Q: Which surface of the target, an archaeal response regulator, does this 67-residue minibinder cover?

Target: MKKIVMVVDDDGEVRKTLVDVLSSFFEVIEASSGEAAVKLFCKHTPHVILMDIAMPGMSGIEATRKIKEKHPRAKVIGLSAYHDTRGQEMLKAGAREVLPKPASLAVLLERIRWHLEHNNNNKRD

Starting binder: MTLEELRERGRELAADPDADVAEIVAVLRAIRELIRESKDPERRAELKAVKAGIIRELVEAERERRR

Backbone model:
Amino acid sequence: MKKIVMVVDDDGEVRKTLVDVLSSFFEVIEASSGEAAVKLFCKHTPHVILMDIAMPGMSGIEATRKIKEKHPRAKVIGLSAYHDTRGQEMLKAGAREVLPKPASLAVLLERIRWHLEHNNNNKRD
Amino acid sequence: MTLEELRERGRELAADPDADVAEIVAVLRAIRELIRESKDPERRAELKAVKAGIIRELVEAERERRR
Repeated sequence: MKKIVMVVDDDGEVRKTLVDVLSSFFEVIEASSGEAAVKLFCKHTPHVILMDIAMPGMSGIEATRKIKEKHPRAKVIGLSAYHDTRGQEMLKAGAREVLPKPASLAVLLERIRWHLEHNNNNKRD
Repeated sequence: MTLEELRERGRELAADPDADVAEIVAVLRAIRELIRESKDPERRAELKAVKAGIIRELVEAERERRR
């Protein structure tokens, strides 16, 4: 049975692209806002979450905090645009790591798989 | 970009282990726009097949790199 990855991004083209590509490797669910991500997490309990930081309304930082408050073992990878300086805030909210938003597909897949296989935050090589 | 240019760009991205998601987004976005603009069912099917082919090549390339 495939692991469940949730993709959270308010940019529909980024979100659709990630769904299209990642669906060959994982079961993928999607949310277009931080609010939707919190609700869907409670319903589906995805194994890993790709959480865009900069979203209107509830930011990825606040969404991560809310998810981690109820689900301390949730595995959140933050996605940071190159002008966004809030990566440390995302980590403090409980994200396991933060990747640049224009990351290579290879790196994105490697980090998702790493977090699916490991349960602590200090597993960076 | 023409459909053939997008197909070629997709092949280039699949062959590049450092291709980033933003470049993939740009190619797939452009194809989705062509699909939205087309009223011809055969043209729409062709565009969808090209999109699926690019995704398949990207996925296949990533699977090969992990071997």

A: It covers the target's helical stretch from E13 to F25, the P102–S104 loop and the following helix from L105 to R113. The structures are modeled, so every binding effect is a prediction, not a measurement.

Q: The starting binder is our template. Its loop residue D20 rests against target P102. Is binding lower or higher after D20S?

A: Neither; predicted binding is essentially the same. Serine only grazes target P102–L105, suggesting that aspartate contributes little. The template stays.

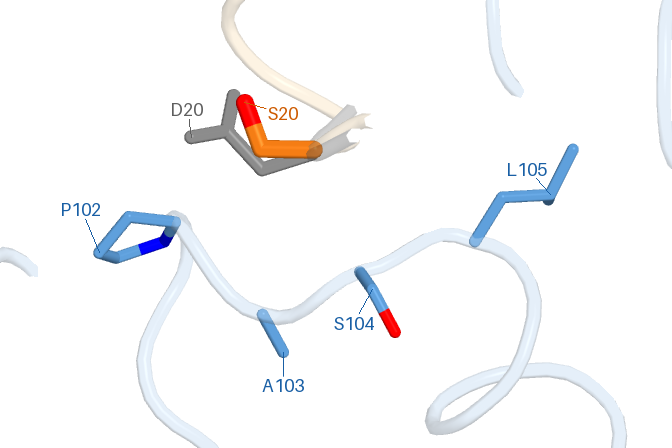
D20S beside target P102–L105, with the old side chain gray, the new one orange and target residues blue. Throughout, dashed lines are the polar contacts of just the one model drawn; the text counts only contacts that most of the models share.

Q: Binder A19, in that loop, makes a backbone hydrogen bond with target L105. Would swapping in A19V improve our hit?

A: Yes, a predicted improvement, and this mutant becomes the template. The bond persists and no contact is added, so the contacts don't explain the gain.

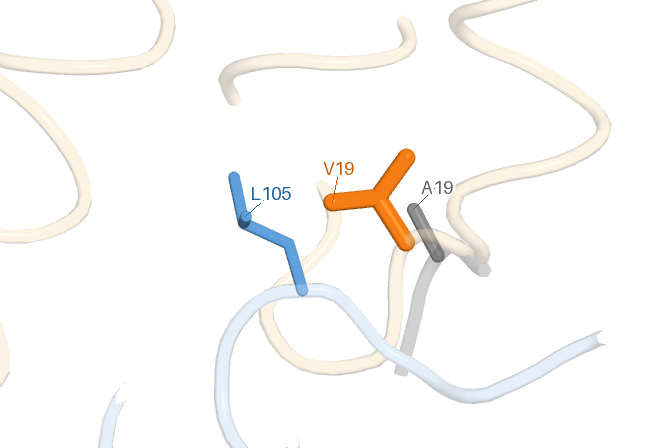
A19V beside target L105.

Q: Binder I55, in helix 3, touches target D20. Does I55Y leave the target bound more firmly than the template does?

A: No, far less firmly in the model, so it is dropped. Tyrosine hydrogen-bonds to target D20 and reaches target V21. Salt bridges form elsewhere, but binder K51 loses its bridge to target D20, and binder R32 its hydrogen bond to target T17. The ring probably crowds this polar network.

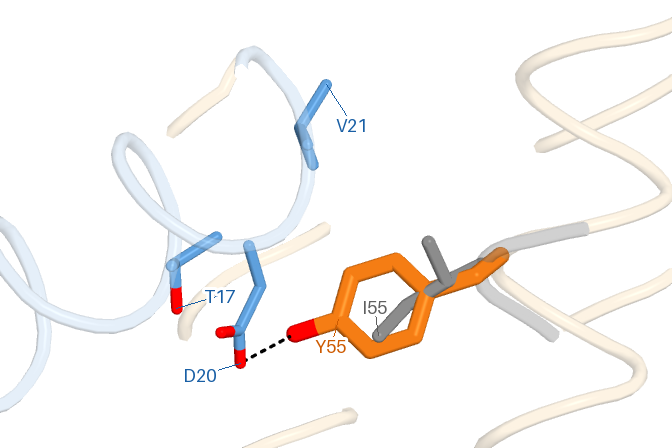
I55Y with target T17, D20 and V21.

Q: Binder R29, in helix 2, touches target E13, while binder V59, in helix 3, meets target S24 and F25. What happens to binding with R29K plus V59A?

A: It is predicted to rise, making this the template. Lysine still touches E13, and alanine keeps only F25. A smaller residue may let helix 3 settle better, but neither mutation can be credited alone.

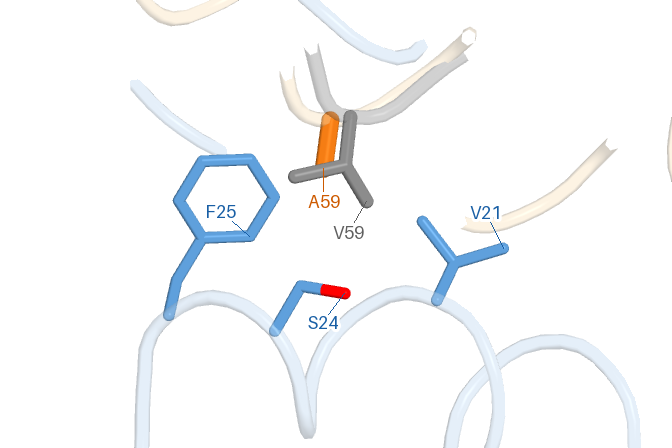
V59A with target V21, S24 and F25.

Q: Binder S38 lies in a loop, without lasting target contact. Would S38A be an upgrade?

A: No, a lateral change by prediction, and it isn't kept. Alanine also stays clear of the target.

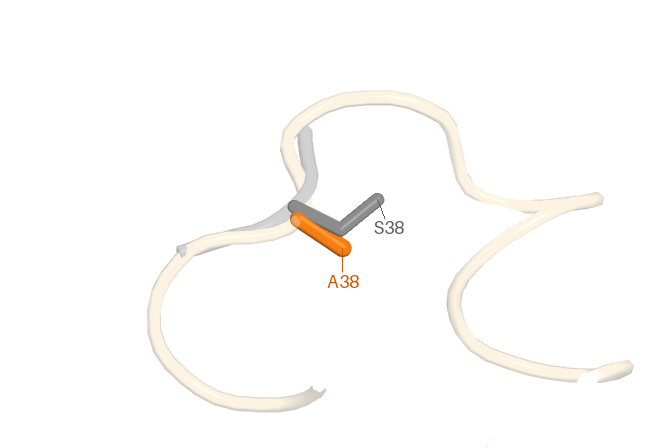
S38A, with no target residue close enough to draw.

Q: In helix 2, binder L28 leans on target T17. In helix 3, binder R63 touches target F25 and hydrogen-bonds to the backbone of target S24. Do L28H and R63W tighten the hold?

A: No, the modeled hold is much looser, so the template stands. Histidine retains T17 and tryptophan F25, but the S24 bond disappears, as does binder R32's salt bridge with target D20. Polarity at 28 or bulk at 63 could be responsible.

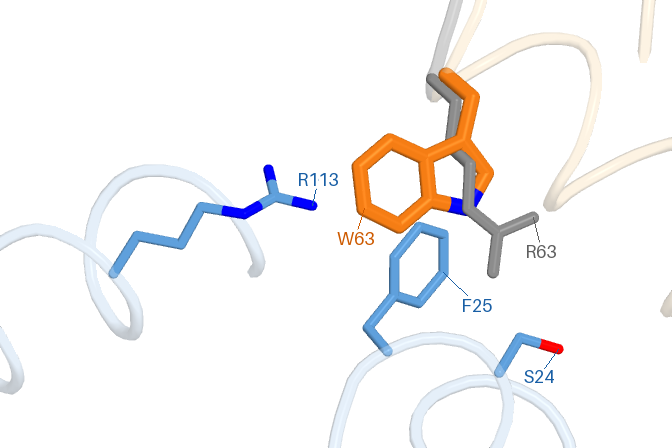
R63W with target S24, F25 and R113.

Q: Binder K29 now lies against target E13. Does K29F lower or raise binding?

A: It lowers predicted binding and is discarded. Phenylalanine still touches E13, but a positive side chain probably suits that acidic neighbor better.

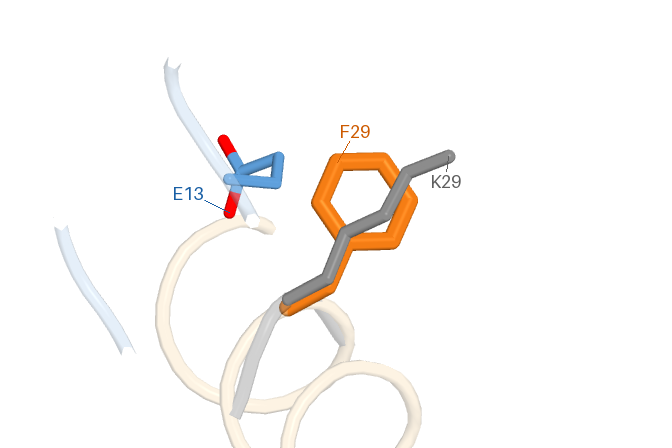
K29F beside target E13.

Q: Binder R32, in helix 2, forms salt bridges with target E13 and D20, hydrogen-bonds to target T17 and touches target K16. Would R32H, together with R63K at the target's S24 and F25, improve the template?

A: No, the prediction is a sideways move, so neither is adopted. Histidine hydrogen-bonds to E13 and touches K16, while lysine keeps only F25. Apparently the arginines' salt bridges and backbone bond are replaceable in this combination.

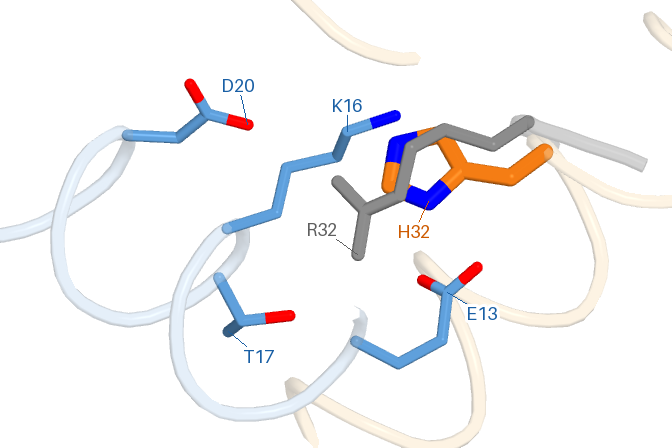
R32H with target E13, K16, T17 and D20.

Q: Binder D20 now touches target P102 and A103, while binder I54, in helix 3, has no persistent target contact. Does D20S with I54V bind more firmly?

A: No, just as firmly in the model, leaving the template unchanged. Serine skims the target loop and valine makes no lasting contact. Binder V21 shifts from target L105 to L18.

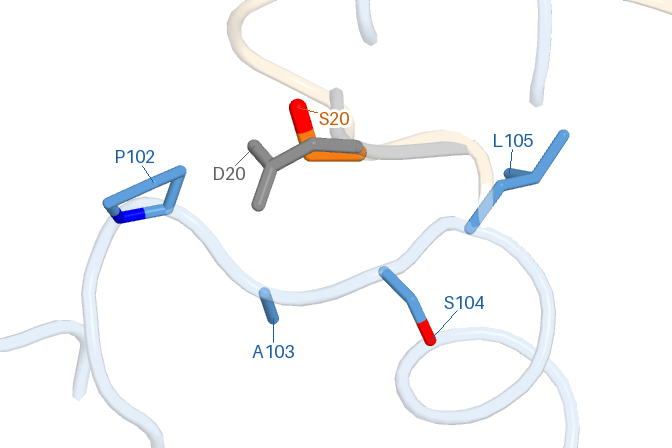
D20S with target P102–L105.

Q: Binder I24, in helix 2, nestles against target T17 and L105. Is binding lower or higher with I24Q plus K29R, beside target E13?

A: Far lower, by prediction, so both are rejected. Arginine keeps E13, but glutamine only brushes target T17, V21 and L105, and binder V19 loses its backbone bond to L105. Since earlier templates carried R29, the likelier cause is a polar amide in a nonpolar spot, though this mutant doesn't isolate it.

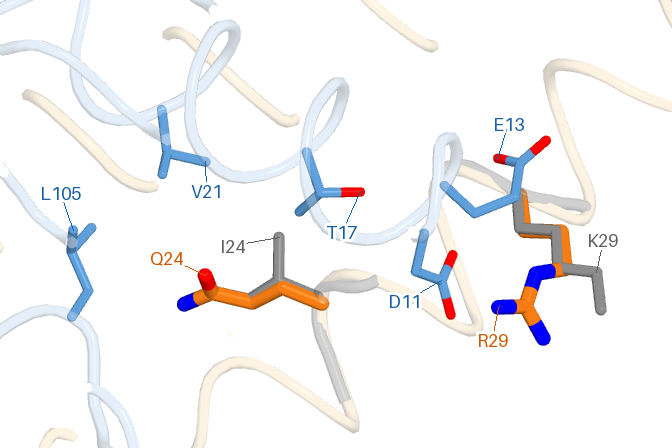
I24Q and K29R with target D11, E13, T17, V21 and L105.

Q: Binder A30, in helix 2, has no regular target partner. Would A30G give a better hit?

A: No, it is computed to be level and isn't retained. Glycine gains no contact, and its tendency to loosen helices brings no evident cost.

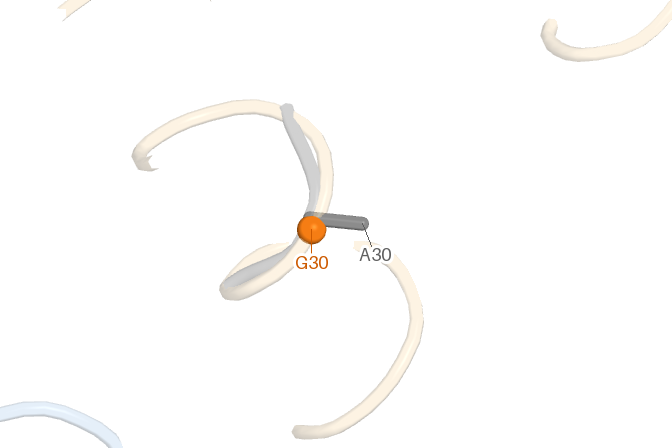
A30G, with no target residue within drawing range.

Q: Binder V21, in helix 2, touches target L105 and makes a backbone hydrogen bond with target A103. Does V21I, with D20S beside the target loop, strengthen the grip?

A: No, the expected grip is about equal, and the template remains. Isoleucine keeps both interactions and adds target L18 and L108, while serine's contact is faint and binder A22 leaves target P102. Gains and losses might cancel.

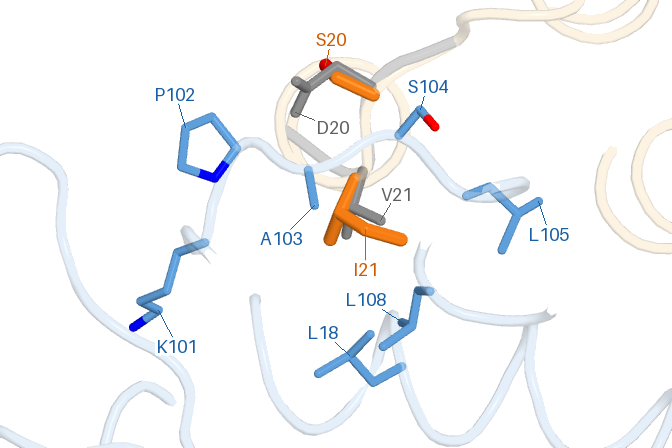
V21I and D20S with target L18, K101–L105 and L108.

Q: Which way does binding move with R32Y, replacing the binder arginine that bridges target E13 and D20?

A: Down, in the prediction, so arginine stays. Tyrosine touches target K16 and hydrogen-bonds to target D20, but loses both salt bridges and the bond to target T17. Given the histidine mutant, losing E13 altogether may matter more than losing charge.

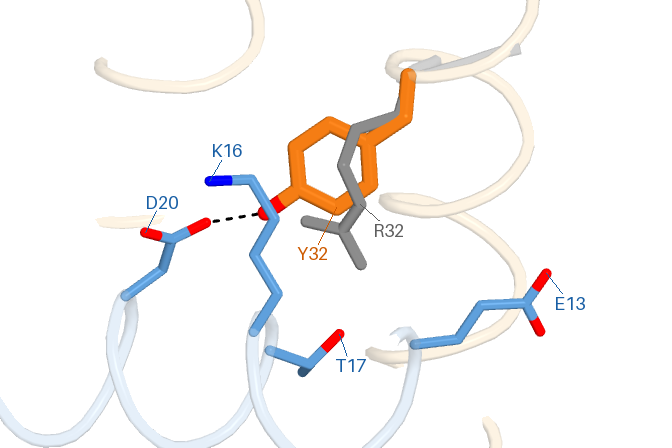
R32Y with target E13, K16, T17 and D20.

Q: Binder R66, in helix 3, touches the like-charged target R113. Would R66A, with D20S by target P102 and A103, be a step forward?

A: No, a predicted tie, so the template holds. Both new residues make only glancing contact. Relief from repulsion may offset lost packing, or position 66 may matter little.

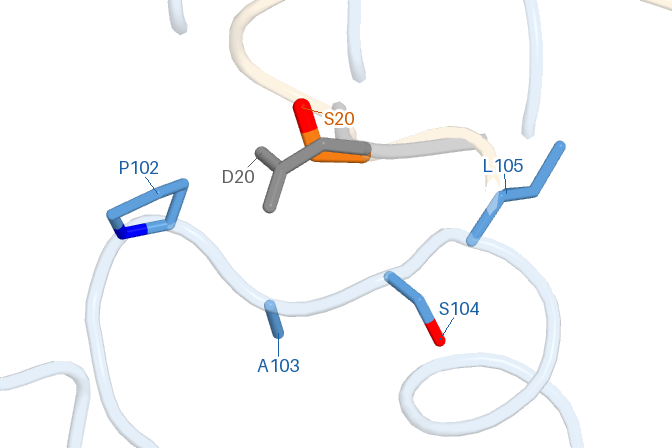
D20S near target P102–L105.

Q: Is the target held more firmly when D20S, at the target loop, joins S38A, away from the interface?

A: No, about as firmly in the model, and neither is carried forward. Serine grazes the loop and alanine stays clear, consistent with each mutation alone.

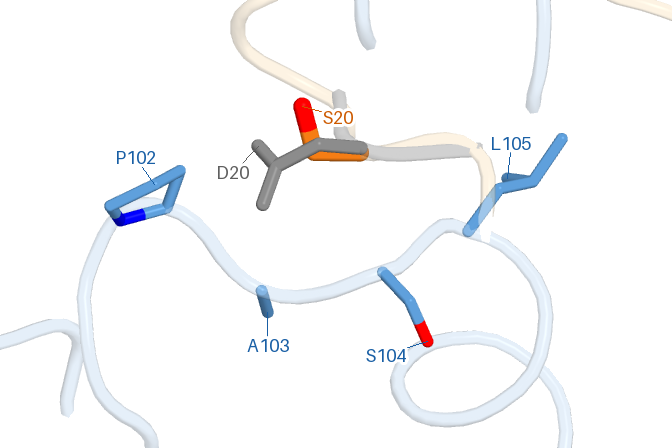
D20S alongside target P102–L105.

Q: Is binding lower or higher with V21I alone, where the binder meets target A103 and L105?

A: Neither; it is computed to be much the same, so valine stays. Isoleucine again adds target L18 and L108. This hydrophobic patch seems to accept the extra carbon without rewarding it.

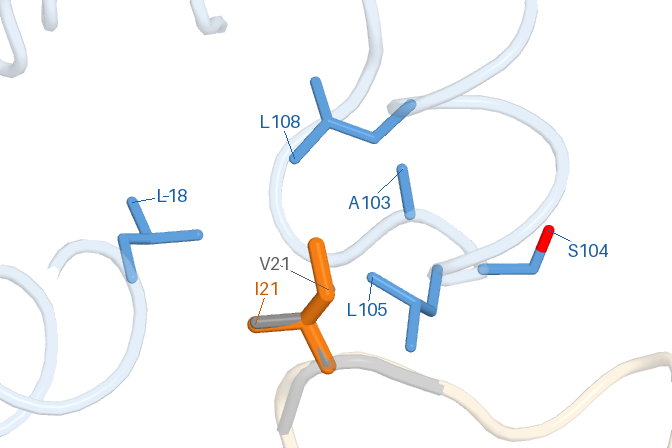
V21I with target L18, A103–L105 and L108.

Q: Would R32W, at the binder's link to target E13, K16, T17 and D20, improve our hit?

A: No, a predicted setback, and it is dropped. Tryptophan only skims E13 and K16. Its large ring probably cannot reproduce arginine's polar bonds.

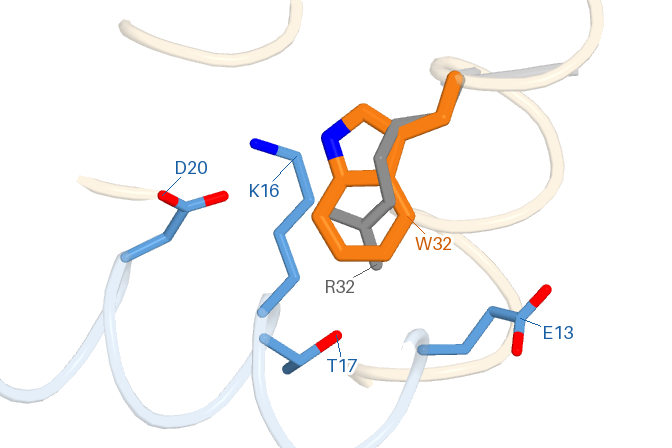
R32W with target E13, K16, T17 and D20.

Q: Does R32Q at that same site, plus R66Y opposite target R113, make binding firmer?

A: No, it is predicted to be much weaker, so the template stands. Tyrosine lies against R113, glutamine merely brushes target K16, and binder K51 now sits near that like charge. Losing R32's bonds is a plausible cause, but R66Y may contribute.

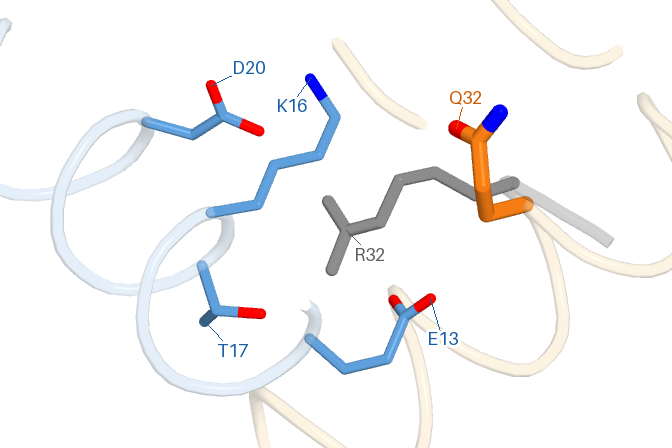
R32Q with target E13, K16, T17 and D20.

Q: Binder V25, in helix 2, touches target E13, V14 and T17, and binder V21 meets target A103 and L105. Is binding lower or higher after V21A with V25L?

A: Far lower in the model, so neither is kept. Leucine retains valine's partners, but alanine touches only target P102. Both backbone bonds, to A103 and L105, vanish, and binder I24 leaves T17. Shrinking one residue while enlarging the other may unseat the helix.

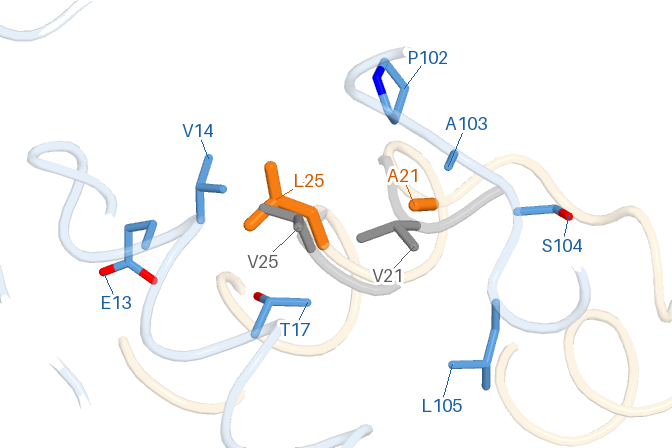
V21A and V25L with target E13, V14, T17 and P102–L105.

Q: Which design is best overall?

A: The template carrying A19V, R29K and V59A. It is predicted to bind far better than the start, with a confidently modeled interface.

Final binder: MTLEELRERGRELAADPDVDVAEIVAVLKAIRELIRESKDPERRAELKAVKAGIIRELAEAERERRR

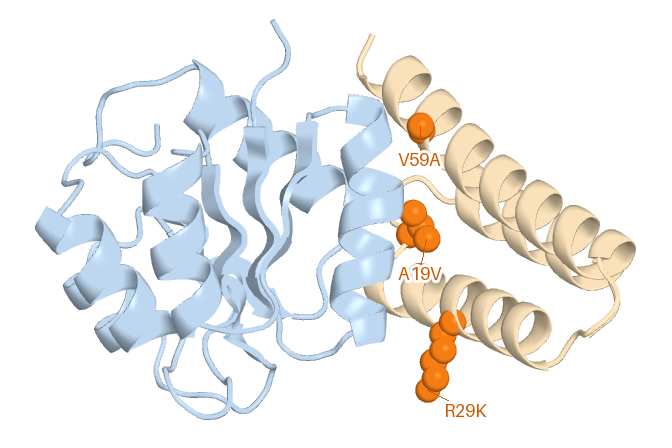
The final complex, target pale blue and binder pale orange, with changed side chains as orange spheres.

Q: What does this target want from a binder?

A: The predictions favor backbone hydrogen bonds from binder 19 and 21 to target L105 and A103, with valine at 19 and valine or isoleucine at 21. Nonpolar binder I24, V25 and L28 cover the area around target T17.

Near the target's acidic E13 and D20, they favor lysine at binder 29, arginine at 32 and K51's salt bridge, though histidine at 32 is tolerated alongside K63. In helix 3, they favor keeping I55, with A59, E62 and R63 against target F25. Binder 20, 30, 38, 54 and 66 tolerate the smaller residues tried.

They disfavor phenylalanine at 29, tyrosine or tryptophan at 32, and tyrosine at 55. Less certainly, since these mutations come in pairs, they argue against polar residues at 24 or 28, glutamine at 32, large rings at 63 or 66, and shrinking 21 while enlarging 25.